# Designing a minibinder against a Spo0A homolog

The target was a stage 0 sporulation protein A (Spo0A) homolog from a Clostridiales bacterium, possibly a single domain of the full protein.

Target sequence: MHQEEKGDTGAYMTPGATARVKERILIVDDEEAMRELLLALFRKNGLEAAAVPGTAEGLDFVAAARPEVVIVDHRLSGGGGVDFIRRVKERFPEVKCLFMTAFDSPDVFREALEAGASDTVRKPFDILTMLGKVRHLLTEPETPTGEGRRG

The site comprised the target's helical residues M34, E36, L37, A40, L41, K44, N45, I127 and L128, the strand residue R122, and a loop running from K123 to D126.

The starting design was a 70-residue helical minibinder: SPSEEELERFIKELKELAERMVKEYGDKAAGILMGYVIPWLRQLFKETGDLELVKRKARENVKAVREMFQ

In silico complex, binder last:
């Protein structure tokens, strides 16, 4: 592909270079099986997603791609999921975070919500509930519901 | 309790299904059923005591898992 200069400032990639599909969902979990489960779930349901194993990769992805929703596990190499949420929300407050953990502790859920999580999910989870929570956070258009509300 | 015994029989059937799923859908689908769906169904029964709900949710989630790996 031929590159074109635009103005005096450098070379441009051609417009025909492969456009990256925008991932709407990022999964941050160091467990390969969980990443594969969620990627398969979202792909089957027409939702573009990416997955990374740790906090450094997750922060880089958010900065570069600005996903709408991040699903983040509590335990991550390189830092915890609560700290990850805090760091994402400080720089990218529009990004919604779904906190995922195997711990059933009120303190952990509270810390995640205080850090800015939009919702939480306990492992193990109902696969359909996970899909529904993510769809809710993706700013799905509201369904008209006005009939029958005459009082 | 009778309800817990009935749950364990149902879970045994799901584990047998997972074993059969390896041949058709591969190890990943069976692993998800064994590692994520079944533990969640046990928790659902613990929280609700409702075996018919558990069976319905099991059918829904097994279907979803099969579809992810077709």
């Amino acid at each position: 592909m031929h590159q074109e200069e635009k103005g005096d400032t450098g070379a441009y990639m051609t417009p025909g270079a492969t456009a990256r599909v925008k991932e709407r969902i990022l999964i941050v979990d160091d467990e390969e099986a969980m990443r594969e489960l969620l990627l398969a779930l979202f792909r089957k349901n027409g939702l573009e997603a990416a997955a990374v194993p740790g906090t450094a990769e997750g922060l880089d992805f958010v900065a570069a791609a600005r996903p709408e929703v991040v699903i983040v596990d509590h335990r991550l190499s390189g830092g915890g999921g609560v700290d990850f949420i805090r760091r994402v929300k400080e720089r990218f407050p529009e990004v919604k975070c779904l906190f995922m953990t195997a711990f059933d502790s009120p303190d952990v859920f509270r810390e995640a919500l205080e850090a800015g999580a939009s919702d939480t999910v306990r492992k193990p989870f109902d696969i359909l509930t996970m899909l529904g929570k993510v769809r809710h956070l993706l700013t799905e258009p509201e369904t008209p519901t006005g009939e029958g509300r005459r009082g | 309790s009778p309800s817990e015994e009935e749950l364990e029989r149902f879970i045994k059937e799901l584990k047998e299904l997972a074993e059969r799923m390896v041949k058709e859908y591969g190890d990943k689908a069976a692993g998800i059923l064994m590692g994520y769906v079944i533990p969640w169904l046990r928790q659902l029964f613990k929280e609700t005591g409702d075996l018919e709900l558990v069976k319905r949710k099991a059918r829904e989630n097994v279907k979803a898992v099969r579809e992810m790996f077709q």

All structures and mutation effects described here were computed, not measured. Each trial made one mutation in the best binder so far, called the incumbent, and was compared with it.

## Trial 1: W40→Y

W40, in the binder's second helix, packed against target P124, F125 and D126. With tyrosine there, predicted binding was far stronger, and the variant became the incumbent. Y40 touched the same residues, while binder Y36 gained contact with target A33 and a hydrogen bond to the M34 backbone. The smaller ring may have let this particular helix settle better, although binder E60 also came near the like-charged target D126.

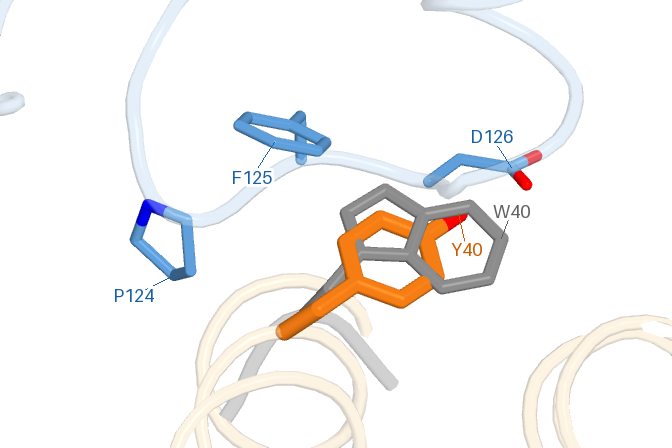
W40→Y beside target P124, F125 and D126, with the old side chain in gray, the new one in orange and target residues in blue. Each close-up shows one of several predicted models, with close polar atoms joined by dashes; the text goes by what most predictions agree on, which may be fewer bonds.

## Trial 2: K12→E

K12, in the binder's first helix, had no lasting contact with the target. Reversing its charge left predicted binding about the same, and the incumbent stayed. The glutamate made no steady contact either.

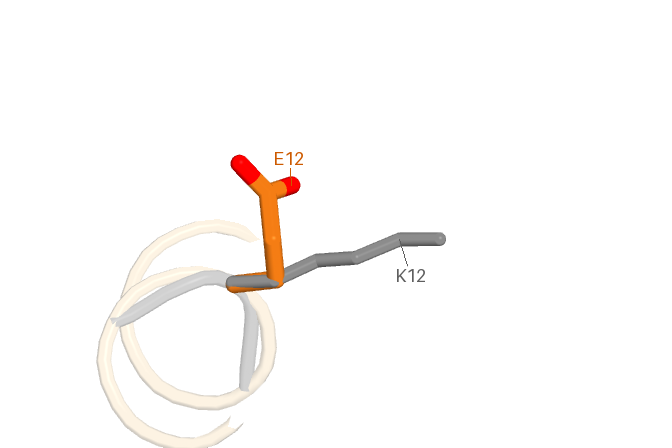
K12→E, with the old binder overlaid on the new pose and no target residue near enough to draw.

## Trial 3: E67→R

E67, in the binder's third helix, hydrogen-bonded through its backbone to target K44. The mutation was computed to be neutral and was not kept. Arginine only grazed K44, and binder M68 lost contact with target L37, at no evident cost.

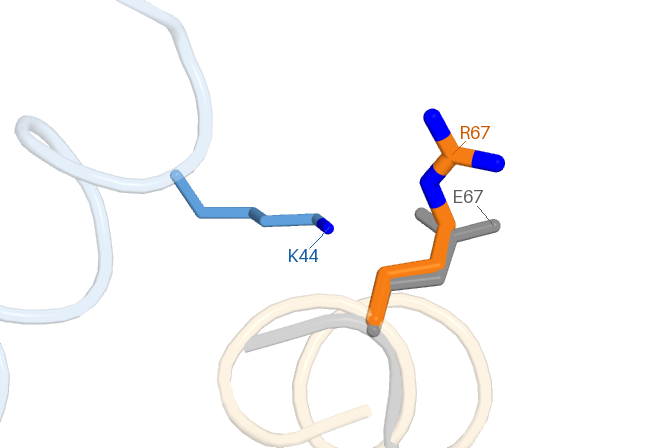
E67→R beside target K44.

## Trial 4: Y40→K

Binder Y40 lay against the target's P124, F125 and D126. Lysine was predicted to impair binding severely and was discarded. No reliable bound arrangement emerged, so its contacts could not be read. A flexible, charged chain probably could not replace the ring's broad surface.

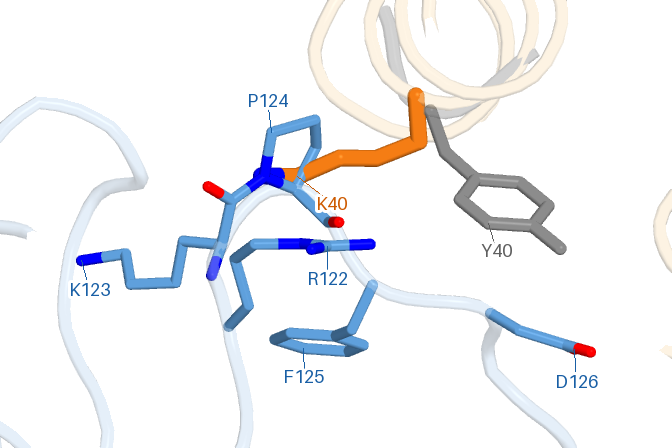
Y40→K, with the variant overlaid on the earlier design's pose, near target R122 through D126.

## Trial 5: Y40→E

The same tyrosine, resting on target P124 through D126, was next changed to glutamate. This variant was expected to be a much weaker binder and was dropped. The binder shifted, leaving E40 against target K123 and P124, while binder Y36 lost its A33 contact and M34 hydrogen bond. With both charges faring badly, the missing aromatic ring was the likeliest cause.

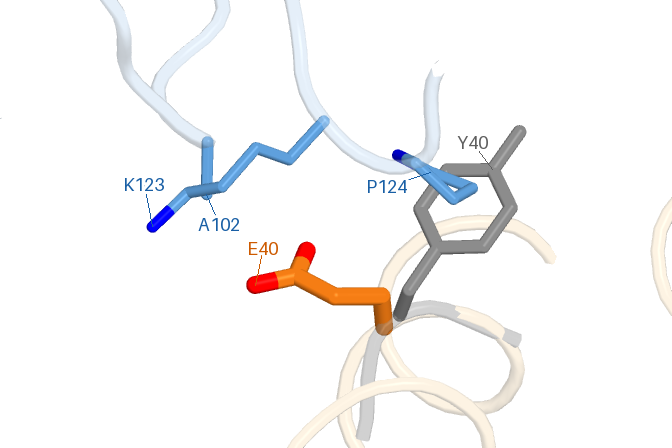
Y40→E near target A102, K123 and P124, with the old binder overlaid on the new pose.

## Trial 6: P39→K

P39, within the binder's second helix, packed on target P124. Lysine was predicted to improve binding, giving a new incumbent that also retained Y40. K39 still touched P124, but the pose moved. Binder D27 gained a salt bridge to target K44, L33 reached target L41, and Y36 traded its A33 contact and M34 hydrogen bond for packing on P124. Binder E60 also left the vicinity of target D126. Proline distorts helices, so its removal may have mattered more than the added charge.

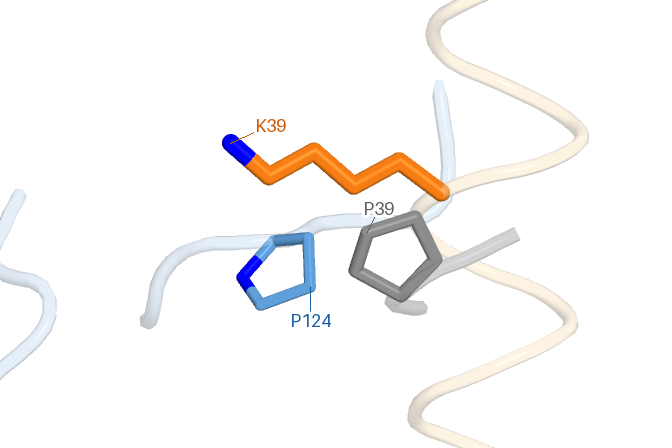
P39→K beside target P124.

## Trial 7: Y36→V

Binder Y36, in the second helix, packed on target M34, L37, P124 and F125 and hydrogen-bonded to the F125 backbone. Predicted binding was weaker with valine, which was not adopted. V36 kept only the L37 and F125 contacts, and binder N61 shifted from target L128 to I127. Valine was probably too short to span the target's helix and loop, and its side chain could not hydrogen-bond.

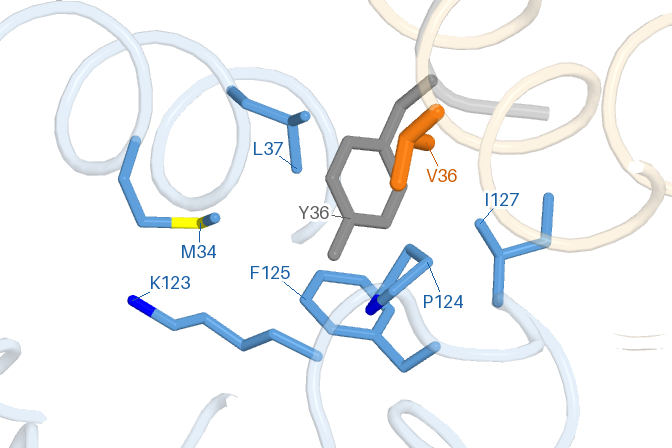
Y36→V among target M34, L37, K123, P124, F125 and I127.

## Trial 8: Y40→W

Binder Y40, packed on target P124, F125 and D126, was returned to tryptophan, now alongside K39. Predicted binding hardly changed, so tyrosine stayed. W40 covered the same residues, though binder K57 lost its salt bridge to D126. Tyrosine's earlier advantage apparently depended on the proline-containing helix or its pose.

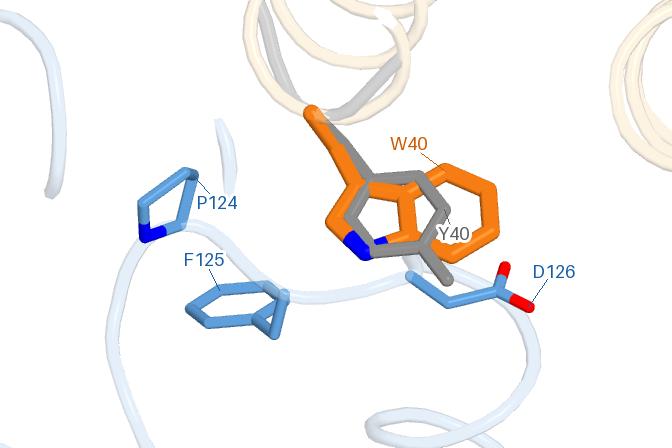
Y40→W beside target P124, F125 and D126.

## Trial 9: K15→E

K15, in the binder's first helix, made no steady target contact. The swap was computed to have little effect and was not retained. Like position 12, this one remained outside the interface with either charge.

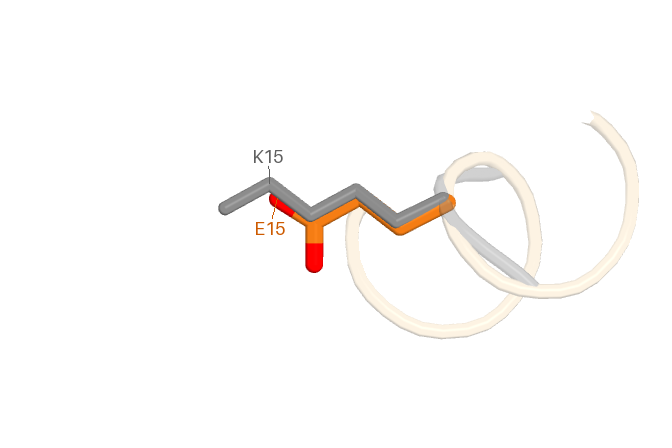
K15→E, with no target residue near enough to draw.

## Trial 10: D27→F

D27, in a binder loop, formed a salt bridge with target K44. Phenylalanine was computed to be unfavorable, and the incumbent stood. The ring found no lasting partner, so the mutation seemed to sacrifice a charge pair for nothing in return.

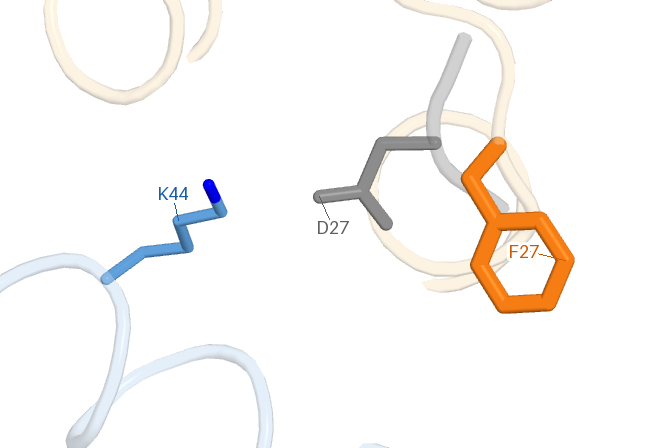
D27→F near target K44.

## Trial 11: Y36→D

Binder Y36 linked target M34 and L37 with P124 and F125, hydrogen-bonding to the latter's backbone. The aspartate variant was expected to be a weaker binder and was set aside. Like valine, D36 touched only L37 and F125 and lacked the hydrogen bond. Similar losses with a nonpolar and a charged residue suggested that tyrosine's reach was what counted.

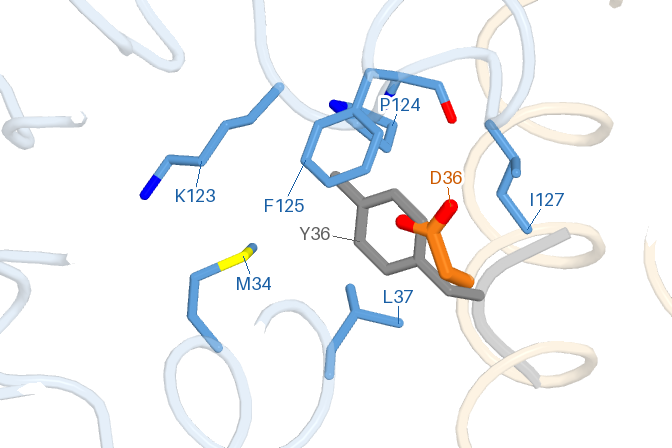
Y36→D among target M34, L37, K123, P124, F125 and I127.

## Trial 12: M68→L

M68, near the end of the binder's third helix, packed against target L41, K44 and N45. Leucine was predicted to impair binding and was not carried forward. It touched only K44, and binder N61 exchanged its target L128 contact for a hydrogen bond to the I127 backbone. Methionine's longer, unbranched chain probably fitted where leucine could not.

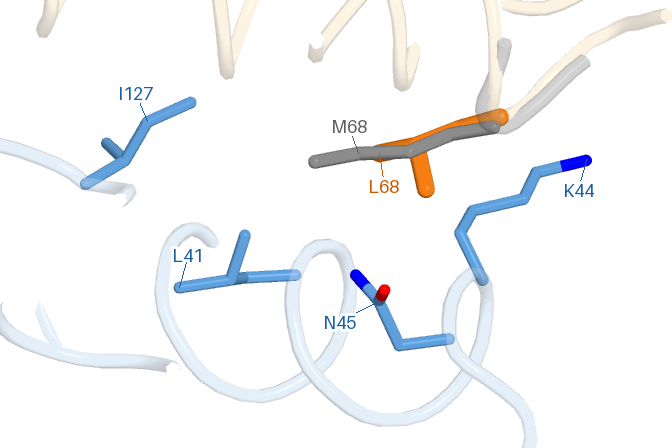
M68→L near target L41, K44, N45 and I127.

## Trial 13: L33→V

L33, in the binder's second helix, rested on target L41. With valine, predicted binding was essentially unchanged, and leucine was retained. V33 packed on target L37 instead, so one hydrophobic contact apparently substituted for another.

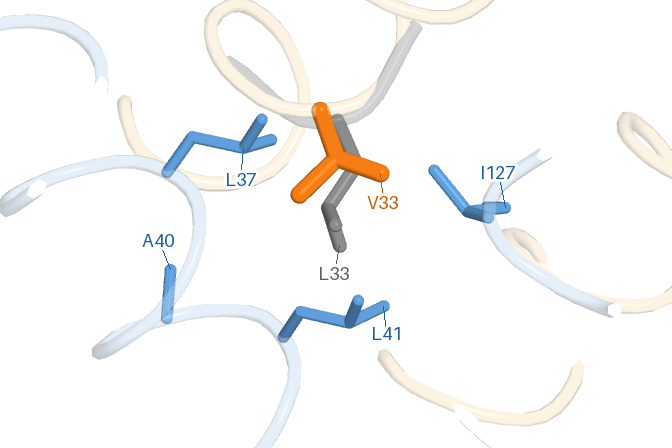
L33→V near target L37, A40, L41 and I127.

## Trial 14: N61→R

N61, in the binder's third helix, hydrogen-bonded to target D126 and packed on L128. Arginine made little difference to predicted binding and was not kept. It maintained the L128 contact and formed a salt bridge with D126, but binder K57 lost its own bridge to that residue and Y40 lost contact with target P124. The gain and losses may have canceled.

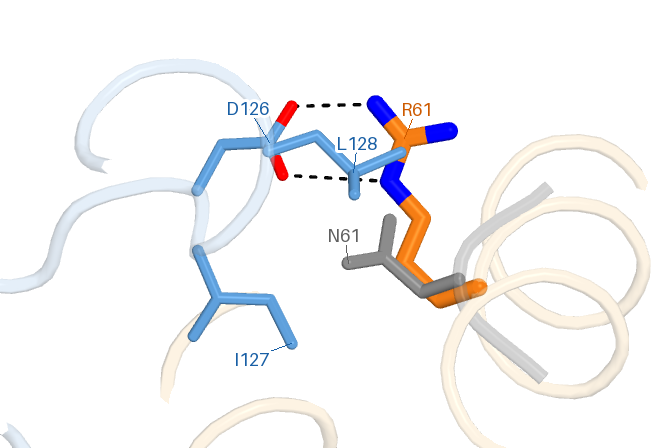
N61→R beside target D126, I127 and L128.

## Trial 15: R56→E

R56, in the binder's third helix, had no persistent target contact. The mutation was computed to be neutral, leaving the incumbent in place. E56 found no partner either. Neighboring K57 lost its salt bridge to target D126, again suggesting that this pair was dispensable.

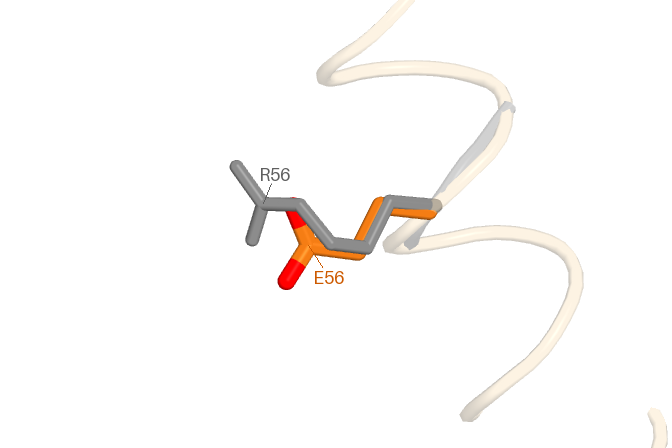
R56→E, with no target residue near enough to draw.

## Trial 16: V65→T

V65, in the binder's third helix, only brushed target I127. The threonine variant was expected to bind about as well and was not adopted. Similar in shape to valine, T65 made the same glancing contact, perhaps too slight for its polarity to matter.

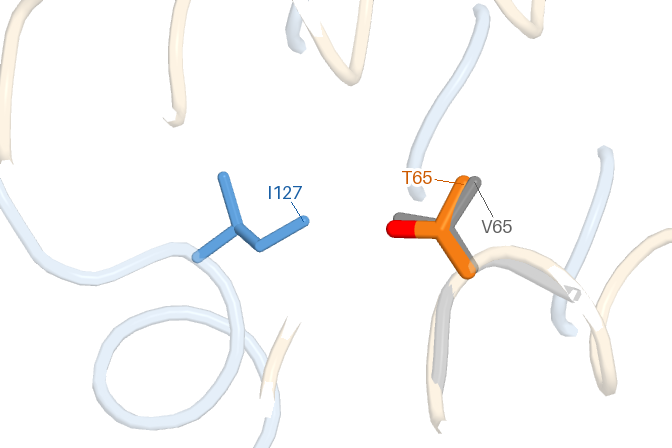
V65→T beside target I127.

## Trial 17: L33→D

Binder L33, packed against target L41, was changed to aspartate. Predicted binding was far weaker, and the mutation was discarded. D33 sat against target L37, while binder D27, I32 and V37 lost their contacts with target K44, L37 and I127, respectively. Binder E60 also approached the like-charged target D126. Since valine was tolerated, the likely problem was placing a charge against a hydrophobic surface.

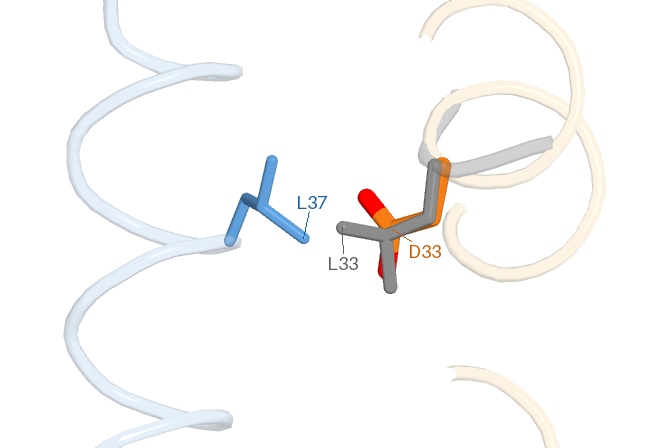
L33→D beside target L37, with the old binder overlaid on the new pose.

## Trial 18: N61→S

Binder N61 had a hydrogen bond to target D126 and a packing contact with L128. Serine left predicted binding much as it was, so the incumbent stayed. S61 barely reached D126, implying that asparagine's contacts contributed little.

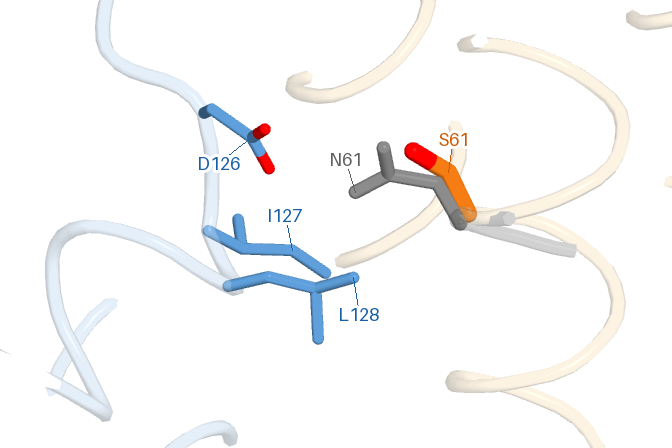
N61→S near target D126, I127 and L128.

## What this target wants from a binder

The best design was the incumbent from trial 6, carrying W40→Y and P39→K. It had a confidently modeled interface and was predicted to bind far more strongly than the starting design.

Final sequence: SPSEEELERFIKELKELAERMVKEYGDKAAGILMGYVIKYLRQLFKETGDLELVKRKARENVKAVREMFQ

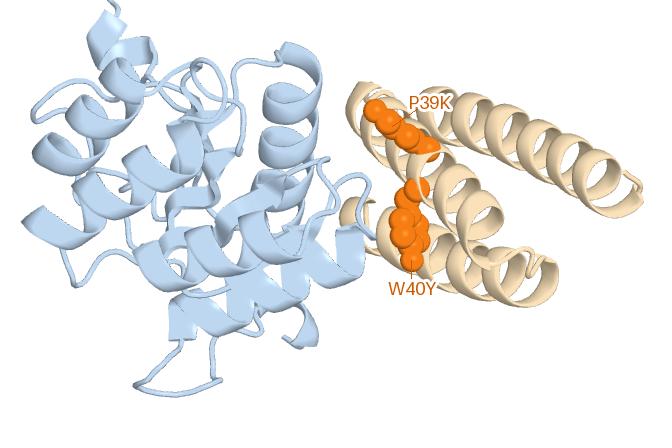
The final complex, with the target in pale blue, the binder in pale orange and the side chains changed from the start as orange spheres.

The predictions favored two aromatic residues on the binder's second helix. Tyrosine at 36 spanned the target's M34/L37 surface and its P124/F125 loop, adding a backbone hydrogen bond. Position 40 needed a ring against target P124 through D126, with tyrosine and tryptophan comparable once lysine had replaced proline at 39.

Along the target helix bearing L37, L41 and K44, the predictions favored leucine or valine at binder position 33, methionine at 68, and aspartate at 27 to pair with K44. Binder positions 12, 15, 56, 61, 65 and 67 tolerated the changes tried, and no individual polar contact from the third helix to target D126 appeared essential.

The choices to avoid, according to the predictions, were above all a charge at binder position 40 or an aspartate at 33, followed by short side chains at 36, proline at 39, leucine at 68 and loss of the charge pair at 27.